A minibinder for the helices and strand edge of an ACT domain

A site that places hydrophobic helices beside a β-strand poses a double chemical problem. Nonpolar side chains need a partner of matching shape, while backbone amides and carbonyls need hydrogen bonds to replace those they make with water. An ACT domain-containing protein from Pelorhabdus rhamnosifermentans presented such a site to a 73-residue minibinder.

Target sequence: MKEQLCMIVENQPNVLLRVFRLLARYGLNVDSLSVISTPDRRLLEITLIAEEESVNQQLVKMLHKLIEVVEVKLTGNQVFQKI

Starting binder sequence: SEEEEEEELIAKTIAKAEEILKNVDDEELKKAFYKAKAKGKHKKLEKSHVKVKNLTNEQKIEVLLAIVFLFAQ

Predicted complex (target, then binder):
């Protein structure tokens, strides 16, 4: 069963590294990635399709804590946004 | 400088991803990586979609980050 993790993040190398390191730390098993930038290229919308079993609520909470992560959403689950 | 550190980070990540891809039997991923790497100095991608298989989770993450870096430049 697949889950979709969609996030909007600032287009900064160090931010992207931190996000992807969290994905690795929590063992996210990615099937595919899509990325779209805003016209001004300040933000990236990153959509990951992953095995449902590898998607962890703690991962989503940690992503939500990053100041530069604007939005995190799981398909079929509650939308998690920056407070 | 922070700009030099970011450029070095990007270059290191791309180099690691390329090394991983040399030893992987996933032609669609290799194609996506090299397509992103070969984009011209005047061409910008608005969207990229990549499927990943035949890699460990750690390898997937490294290669995907490299593709995002190439896309975001």
């Amino acid at each position: 069963m697949k889950e979709q993790l969609c996030m909007i993040v600032e287009n900064q190398p160090n931010v992207l590294l931190r996000v992807f390191r969290l994905l690795a730390r929590y063992g996210l098993n990615v099937d595919s990635l899509s990325v779209i930038s805003t016209p001004d290229r300040r933000l990236l919308e990153i959509t990951l399709i992953a095995e449902e079993e590898s998607v962890n609520q703690q991962l989503v909470k940690m992503l939500h804590k990053l100041i530069e992560v604007v939005e995190v959403k799981l398909t079929g689950n509650q939308v998690f946004q920056k407070i | 400088s922070e700009e030099e550190e970011e450029e070095e980070l990007i270059a290191k990540t791309i180099a690691k991803a390329e090394e991983i891809l040399k030893n992987v039997d996933d032609e669609e991923l290799k194609k996506a990586f090299y397509k992103a790497k070969a984009k011209g100095k005047h061409k910008k991608l608005e969207k990229s979609h990549v499927k990943v298989k035949n890699l460990t989770n750690e390898q997937k993450i490294e290669v995907l980050l490299a593709i995002v870096f190439l896309f975001a430049q």

No binding was measured: every structure here was computed, and every outcome was inferred from those models.

The binder's third helix lay across the target's helical residues L16, L17, F20, L23 and A24 and reached V30, L33 and V35. Its first helix covered the target's P13, and its first strand and the following loop ran alongside target residues D31 to I36. Each candidate was made from the best design so far, the incumbent, and compared with it. Replacements always refer to the binder.

The first candidate carried E6K, in the first helix, where the glutamate rested against the target's P13. Predicted affinity was essentially unchanged, and the starting design remained the incumbent. Lysine made the same contact, suggesting that the proline ring was indifferent to the charge of its neighbour.

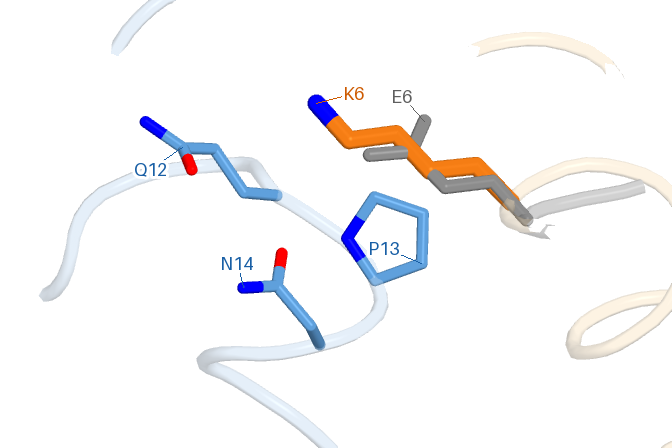
E6K beside target Q12, P13 and N14, with the old side chain in gray, the new one in orange and target residues in blue. Only one of the repeated predictions is pictured each time, with dashes for its possible hydrogen bonds; the text counts only contacts that most of the models share.

The next combined K60E, I61V and Q73H. In the third helix, K60 had hydrogen-bonded to the target's N29 and the backbone of V30, and I61 had nestled against F20, L23 and A24; the terminal Q73 had bonded through its backbone to the target's R41. The set was predicted to weaken binding greatly. The binder adopted a different pose, with E60 and V61 making no lasting contact and H73 lying against the target's N29. Glutamate cannot donate hydrogen bonds as lysine does, and valine has less reach than isoleucine, but their effects could not be separated.

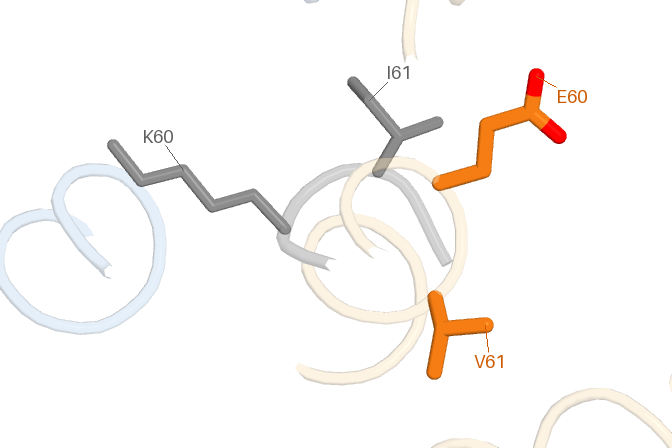
I61V and K60E, with the old binder overlaid on the new pose and no target residue near enough to draw.

N57L, L64E and F71L all altered the third helix. N57 had touched the target's N29, L64 had covered V30 and L33, and F71 had spread over V35, I36, S37 and L44 while its backbone bonded to R41. Predicted affinity was far lower. In a shifted pose, L57 met the target's G27, E64 kept only V30, L71 kept only V35, and contacts along the binder's strand were lost. A carboxylate on a nonpolar patch and the loss of a broad aromatic ring were both plausible causes.

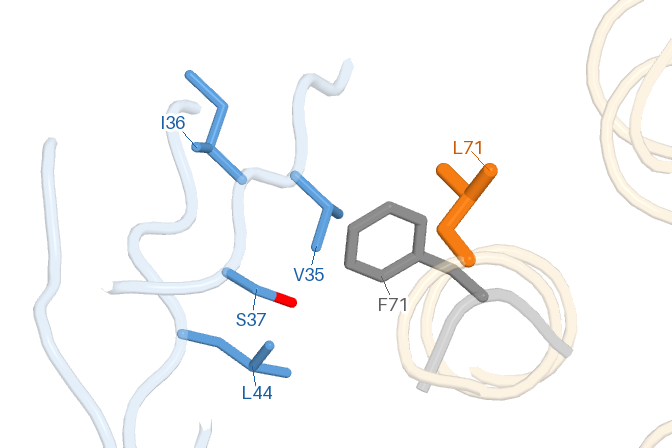
F71L with target V35, I36, S37 and L44.

Another candidate joined K44G, L64K and F71M. The strand residue K44 had sat near the like-charged R41 of the target, while L64 and F71 had covered the hydrophobic stretch from V30 to V35. This combination was predicted to diminish binding severely. No reliable pose emerged, so the new contacts were unknown. Charge at position 64 had again accompanied the removal of F71, leaving both under suspicion and neither isolated.

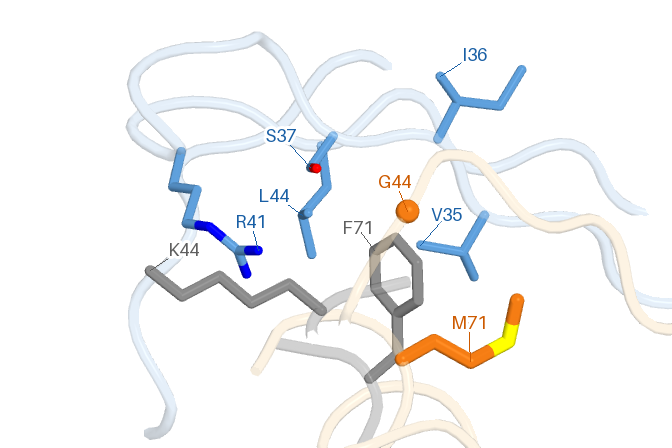
F71M and K44G with target V35, I36, S37, R41 and L44.

K43A shortened a loop lysine that had no persistent contact with the target. It left predicted affinity about where it was. Alanine made no contact either, and although the backbone of the binder's A72 gained a hydrogen bond to the target's N11, no advantage followed.

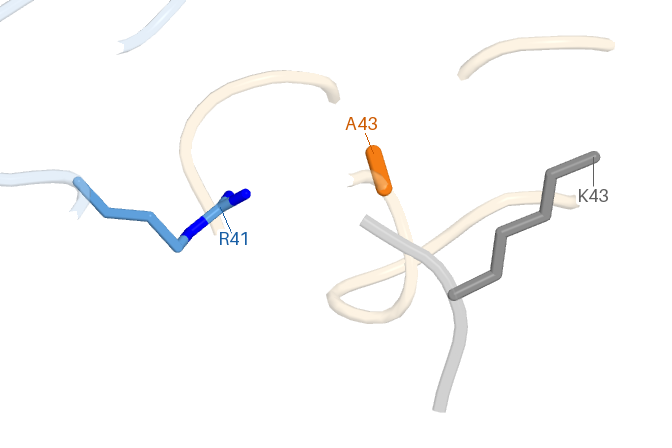
K43A near target R41, with the old binder overlaid on the new pose.

K47G removed a strand side chain that had leaned on the target's I36. Binding was predicted to be much the same. Glycine touched nothing consistently, and the binder's K51 left the target's S32, so these lysine contacts appeared to contribute little.

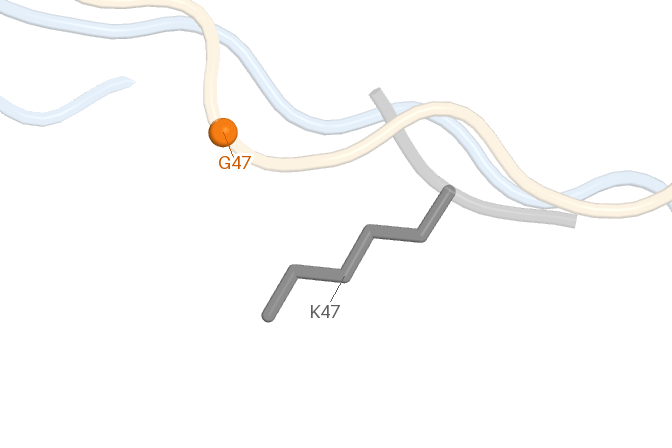
K47G, with the old binder overlaid on the new pose and no target residue within drawing range.

K44R exchanged the lysine near the target's R41 for another cation. There was no appreciable change in predicted affinity. Arginine formed no stable contact, and the disappearance of the close pairing of like charges suggested that repulsion there had cost little.

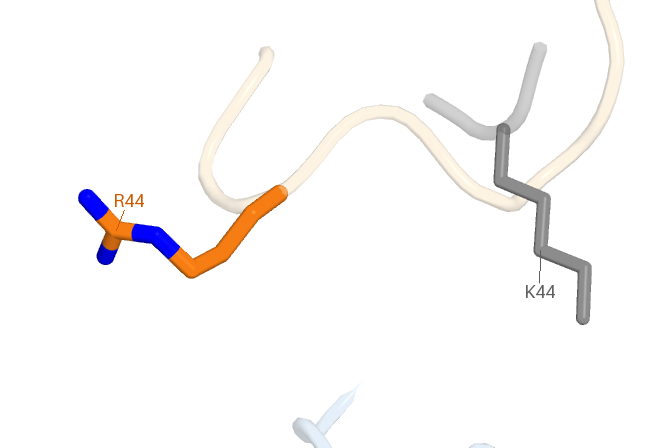
K44R, with the old binder overlaid on the new pose and no target residue close enough to show.

E6K then returned together with N57A and F69M. E6 had touched the target's P13, N57 had met N29, and F69, in the third helix, had covered P13 and L16. Predicted affinity was higher, and this candidate became the incumbent, carrying all three replacements forward. Each new residue kept its predecessor's partners. Elsewhere, the binder's I61 gained the target's L28, and A72 gained L44 and a backbone bond to N11, while V68 lost F20. Alanine's preference for helices or methionine's flexibility may have helped the third helix settle. E6K alone had been neutral, but the gain could not be assigned to any one replacement.

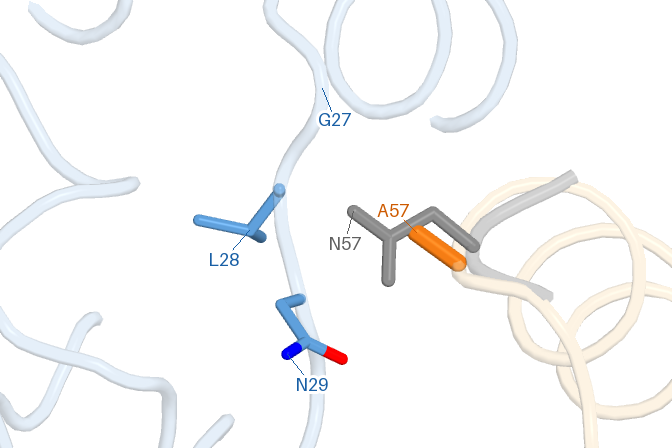
N57A with target G27, L28 and N29.

L45M, V52L and A72I followed. The strand residue L45 had only grazed the target's R41; V52, in the loop, had rested on V30 and D31 and paired with the D31 backbone; and A72 had touched L44 while its backbone bonded to N11 and R41. Together the replacements were predicted to weaken binding, and they were discarded. M45 made no regular contact, and L52 kept the backbone pairing. I72 reached the target's N11, P13, L16 and L44 but lost its hydrogen bonds, and the neighbouring F71 lost its bond to R41. Added bulk may have displaced the end of the helix.

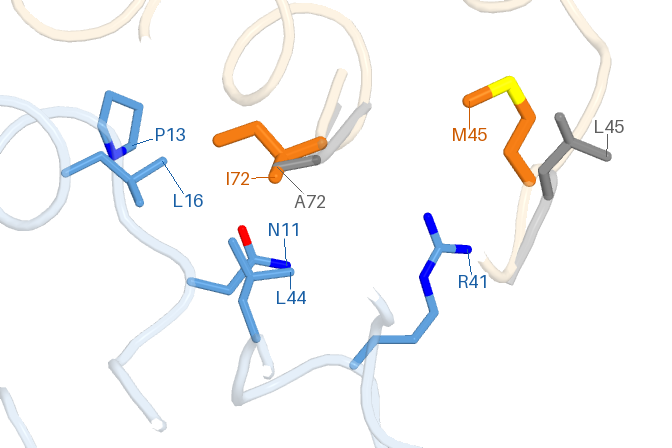
A72I and L45M with target N11, P13, L16, R41 and L44.

S48P placed proline at a strand position whose backbone had paired with the target's V35. Predicted affinity hardly moved. Proline, which lacks an amide hydrogen, merely brushed the target's D31 and S32, and the binder also lost contacts from K47 to I36, H49 to S34 and V50 to L33. The contacts did not explain this tolerance, though it hinted that this particular strand alignment was dispensable.

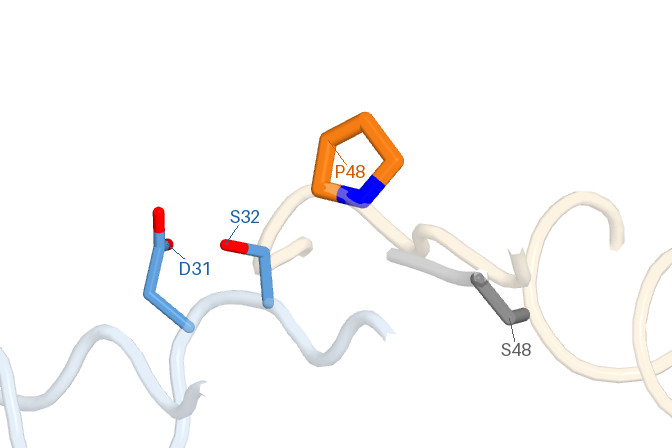
S48P near target D31 and S32, with the old binder overlaid on the new pose.

A72V by itself enlarged the alanine that lay against the target's L44 and bonded to N11 and R41. Predicted affinity was lower. Valine touched N11 and L44 without the backbone bonds, and the binder's F71 lost its hold on the target's S37, R41 and L44. As with isoleucine, a β-branched side chain seemed to keep the helix terminus from its polar partners, and here that replacement alone accounted for the decline.

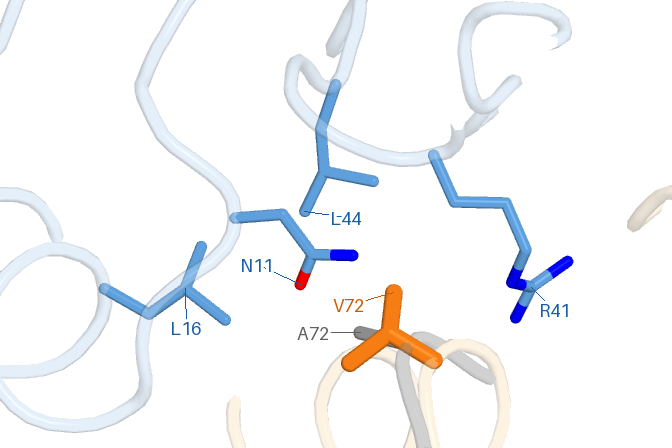
A72V with target N11, L16, R41 and L44.

K6S trimmed the lysine lying against the target's P13. It was predicted neither to boost nor to diminish binding noticeably. Serine still touched P13, although the binder's A57 lost N29 and M69 lost L16. Acidic, basic and small polar residues had now all served at position 6.

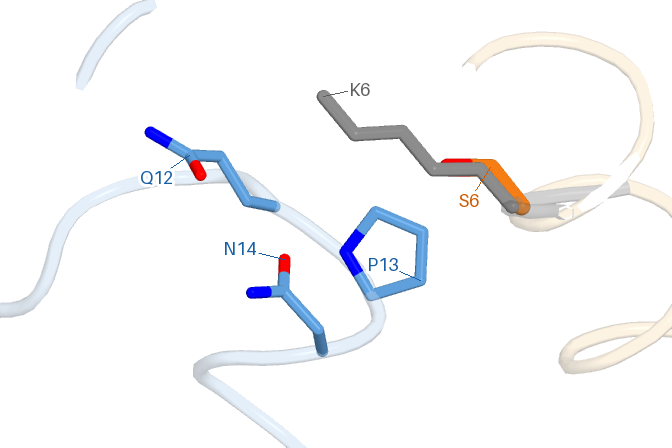
K6S beside target Q12, P13 and N14.

A57L enlarged the alanine next to the target's N29. The candidate was about level with the incumbent in predicted affinity. Leucine spread across the target's G27, L28 and N29, but the binder's I61 lost L28, and V52 lost its packing against V30 and D31, so gains and losses may have cancelled. This tolerance made leucine at position 57 a less likely cause of the earlier decline with L64E and F71L.

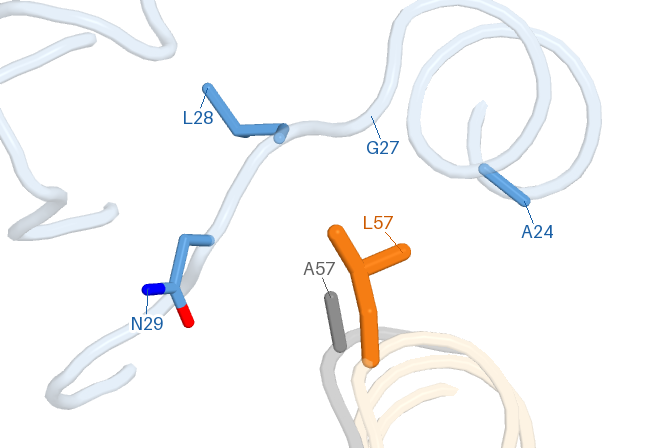
A57L with target A24, G27, L28 and N29.

K44Q neutralized the lysine that, in the incumbent, lay against the target's R41. Predicted affinity again held steady. Glutamine made no lasting contact, which agreed with the arginine result: the charge at this position appeared unimportant.

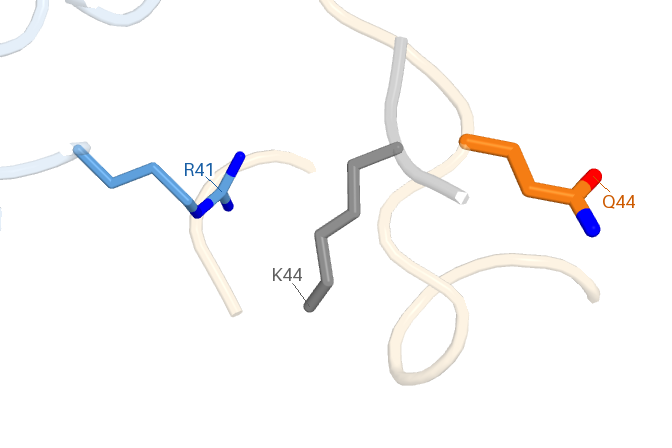
K44Q near target R41.

V52N put a polar amide in place of the valine that rested on the target's V30 and D31 and paired with the D31 backbone. This single replacement was predicted to weaken binding sharply. The pose shifted, N52 only skimmed the target's V35, and the binder's K47, S48 and H49 lost their partners. Since leucine had preserved the backbone pairing, a nonpolar side chain here probably helped to hold the loop in place.

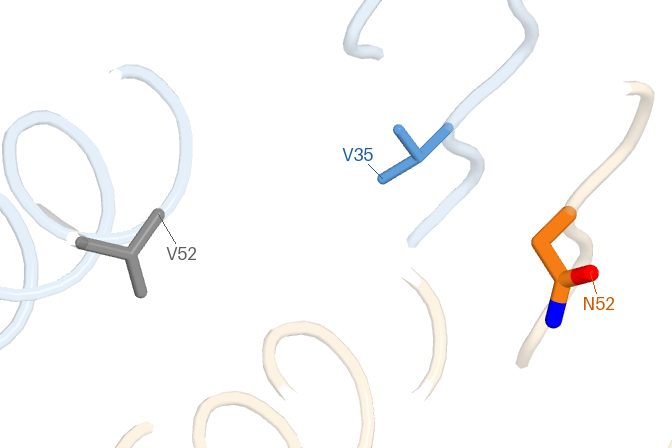
V52N near target V35, with the old binder overlaid on the new pose.

K47M substituted an uncharged chain of similar length for the lysine on the target's I36. It was predicted to boost binding, and the candidate became the incumbent. The pose shifted and the strands paired in a new register. The binder's M47 bonded backbone to backbone with the target's L33, L45 paired with and rested on V35, H49 and V50 bonded to D31, and K44 took over I36. The former bonds from S48, H49 and V50 to the target's V35, S34 and L33 disappeared. Because glycine had brought no gain, removing the charge was evidently insufficient; methionine probably favored the new alignment through its nonpolar character and its compatibility with strands.

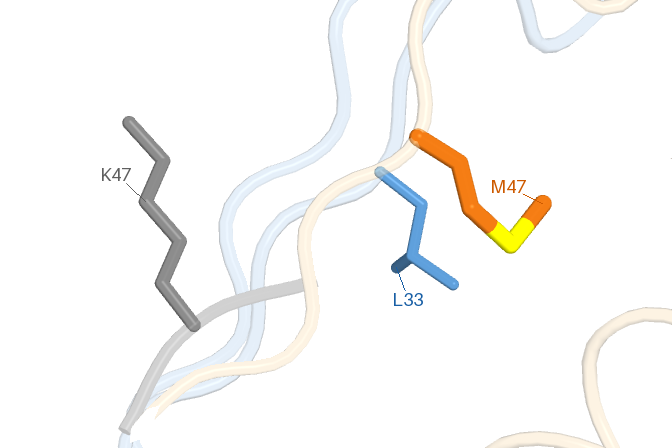
K47M with target L33, the old binder overlaid on the new pose.

E62M changed a third-helix glutamate that had no regular partner on the target. Predicted binding stayed comparable, and the replacement was not kept. Methionine just reached the target's L17, presumably burying too little surface to matter.

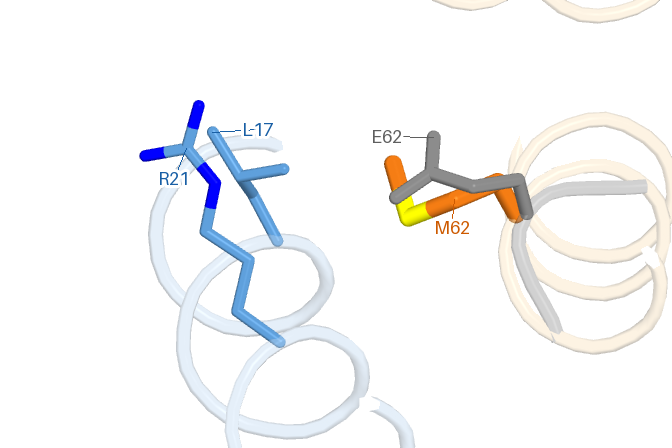
E62M near target L17 and R21.

K44R, L45P and F71V were tried together. K44 had rested on the target's I36, L45 had paired with and covered V35, and F71 had touched V35 while its backbone bonded to R41. Predicted affinity was much lower. In a shifted pose, R44 grazed the target's R41, P45 met S37, and V71 kept only V35, while the backbone bonds from M47, H49 and V50 vanished. Proline probably disrupted the new strand pairing, although the loss of the aromatic ring may also have contributed.

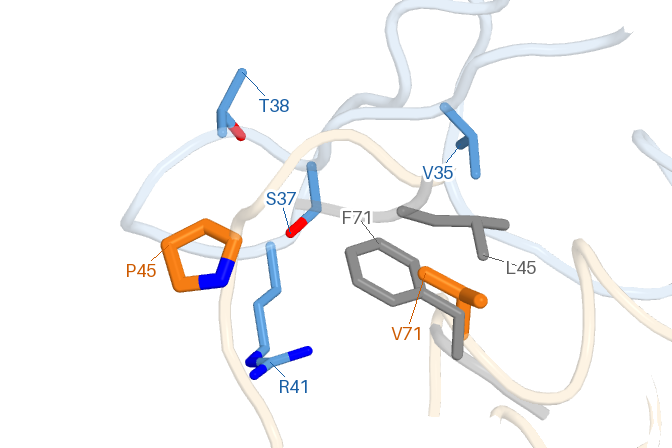
L45P and F71V with target V35, S37, T38 and R41.

The best design overall was the K47M incumbent, which also carried E6K, N57A and F69M. Its predicted affinity was higher than that of the starting design, and its interface was modelled with confidence.

Final binder sequence: SEEEEKEELIAKTIAKAEEILKNVDDEELKKAFYKAKAKGKHKKLEMSHVKVKNLTAEQKIEVLLAIVMLFAQ

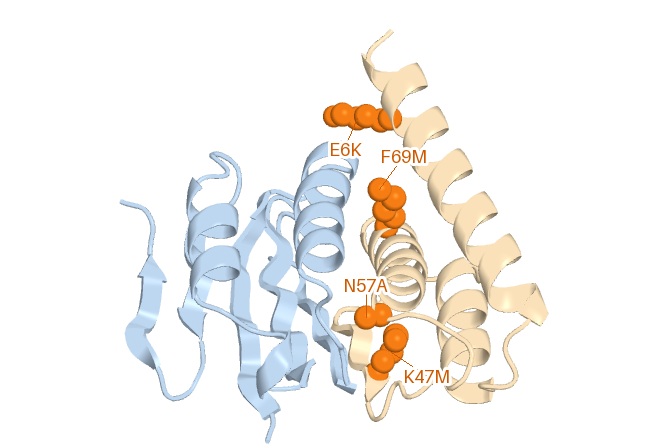
The whole final complex, with the target in pale blue, the binder in pale orange and side chains that differ from the start as orange spheres.

For this target, the predictions favored a hydrophobic helix flanked by hydrogen bonds. The binder's I61, L64, L65 and V68 covered the target's nonpolar face, including L16, F20, V30 and L33, while L9, I10 and M69 enclosed P13 and F71 rested on V35. At one end of that helix, K60 offered hydrogen bonds to the target's N29 and V30; at the other, a small residue at position 72 let the backbone reach N11 and R41. The support for lysine at 60, isoleucine at 61, leucine at 64 and phenylalanine at 71 came from their contacts and from combined replacements only.

Along the target's strand, the predictions favored methionine at binder position 47 and a backbone able to pair with V35, L33 and D31 through positions 45, 47, 49 and 50. They disfavored β-branched bulk at 72, asparagine in place of valine at 52 before the register changed and, less certainly, charge at 64 or proline at 45. Binder positions 6, 43, 44, 57 and 62 tolerated the single replacements tried, with little effect on predicted affinity.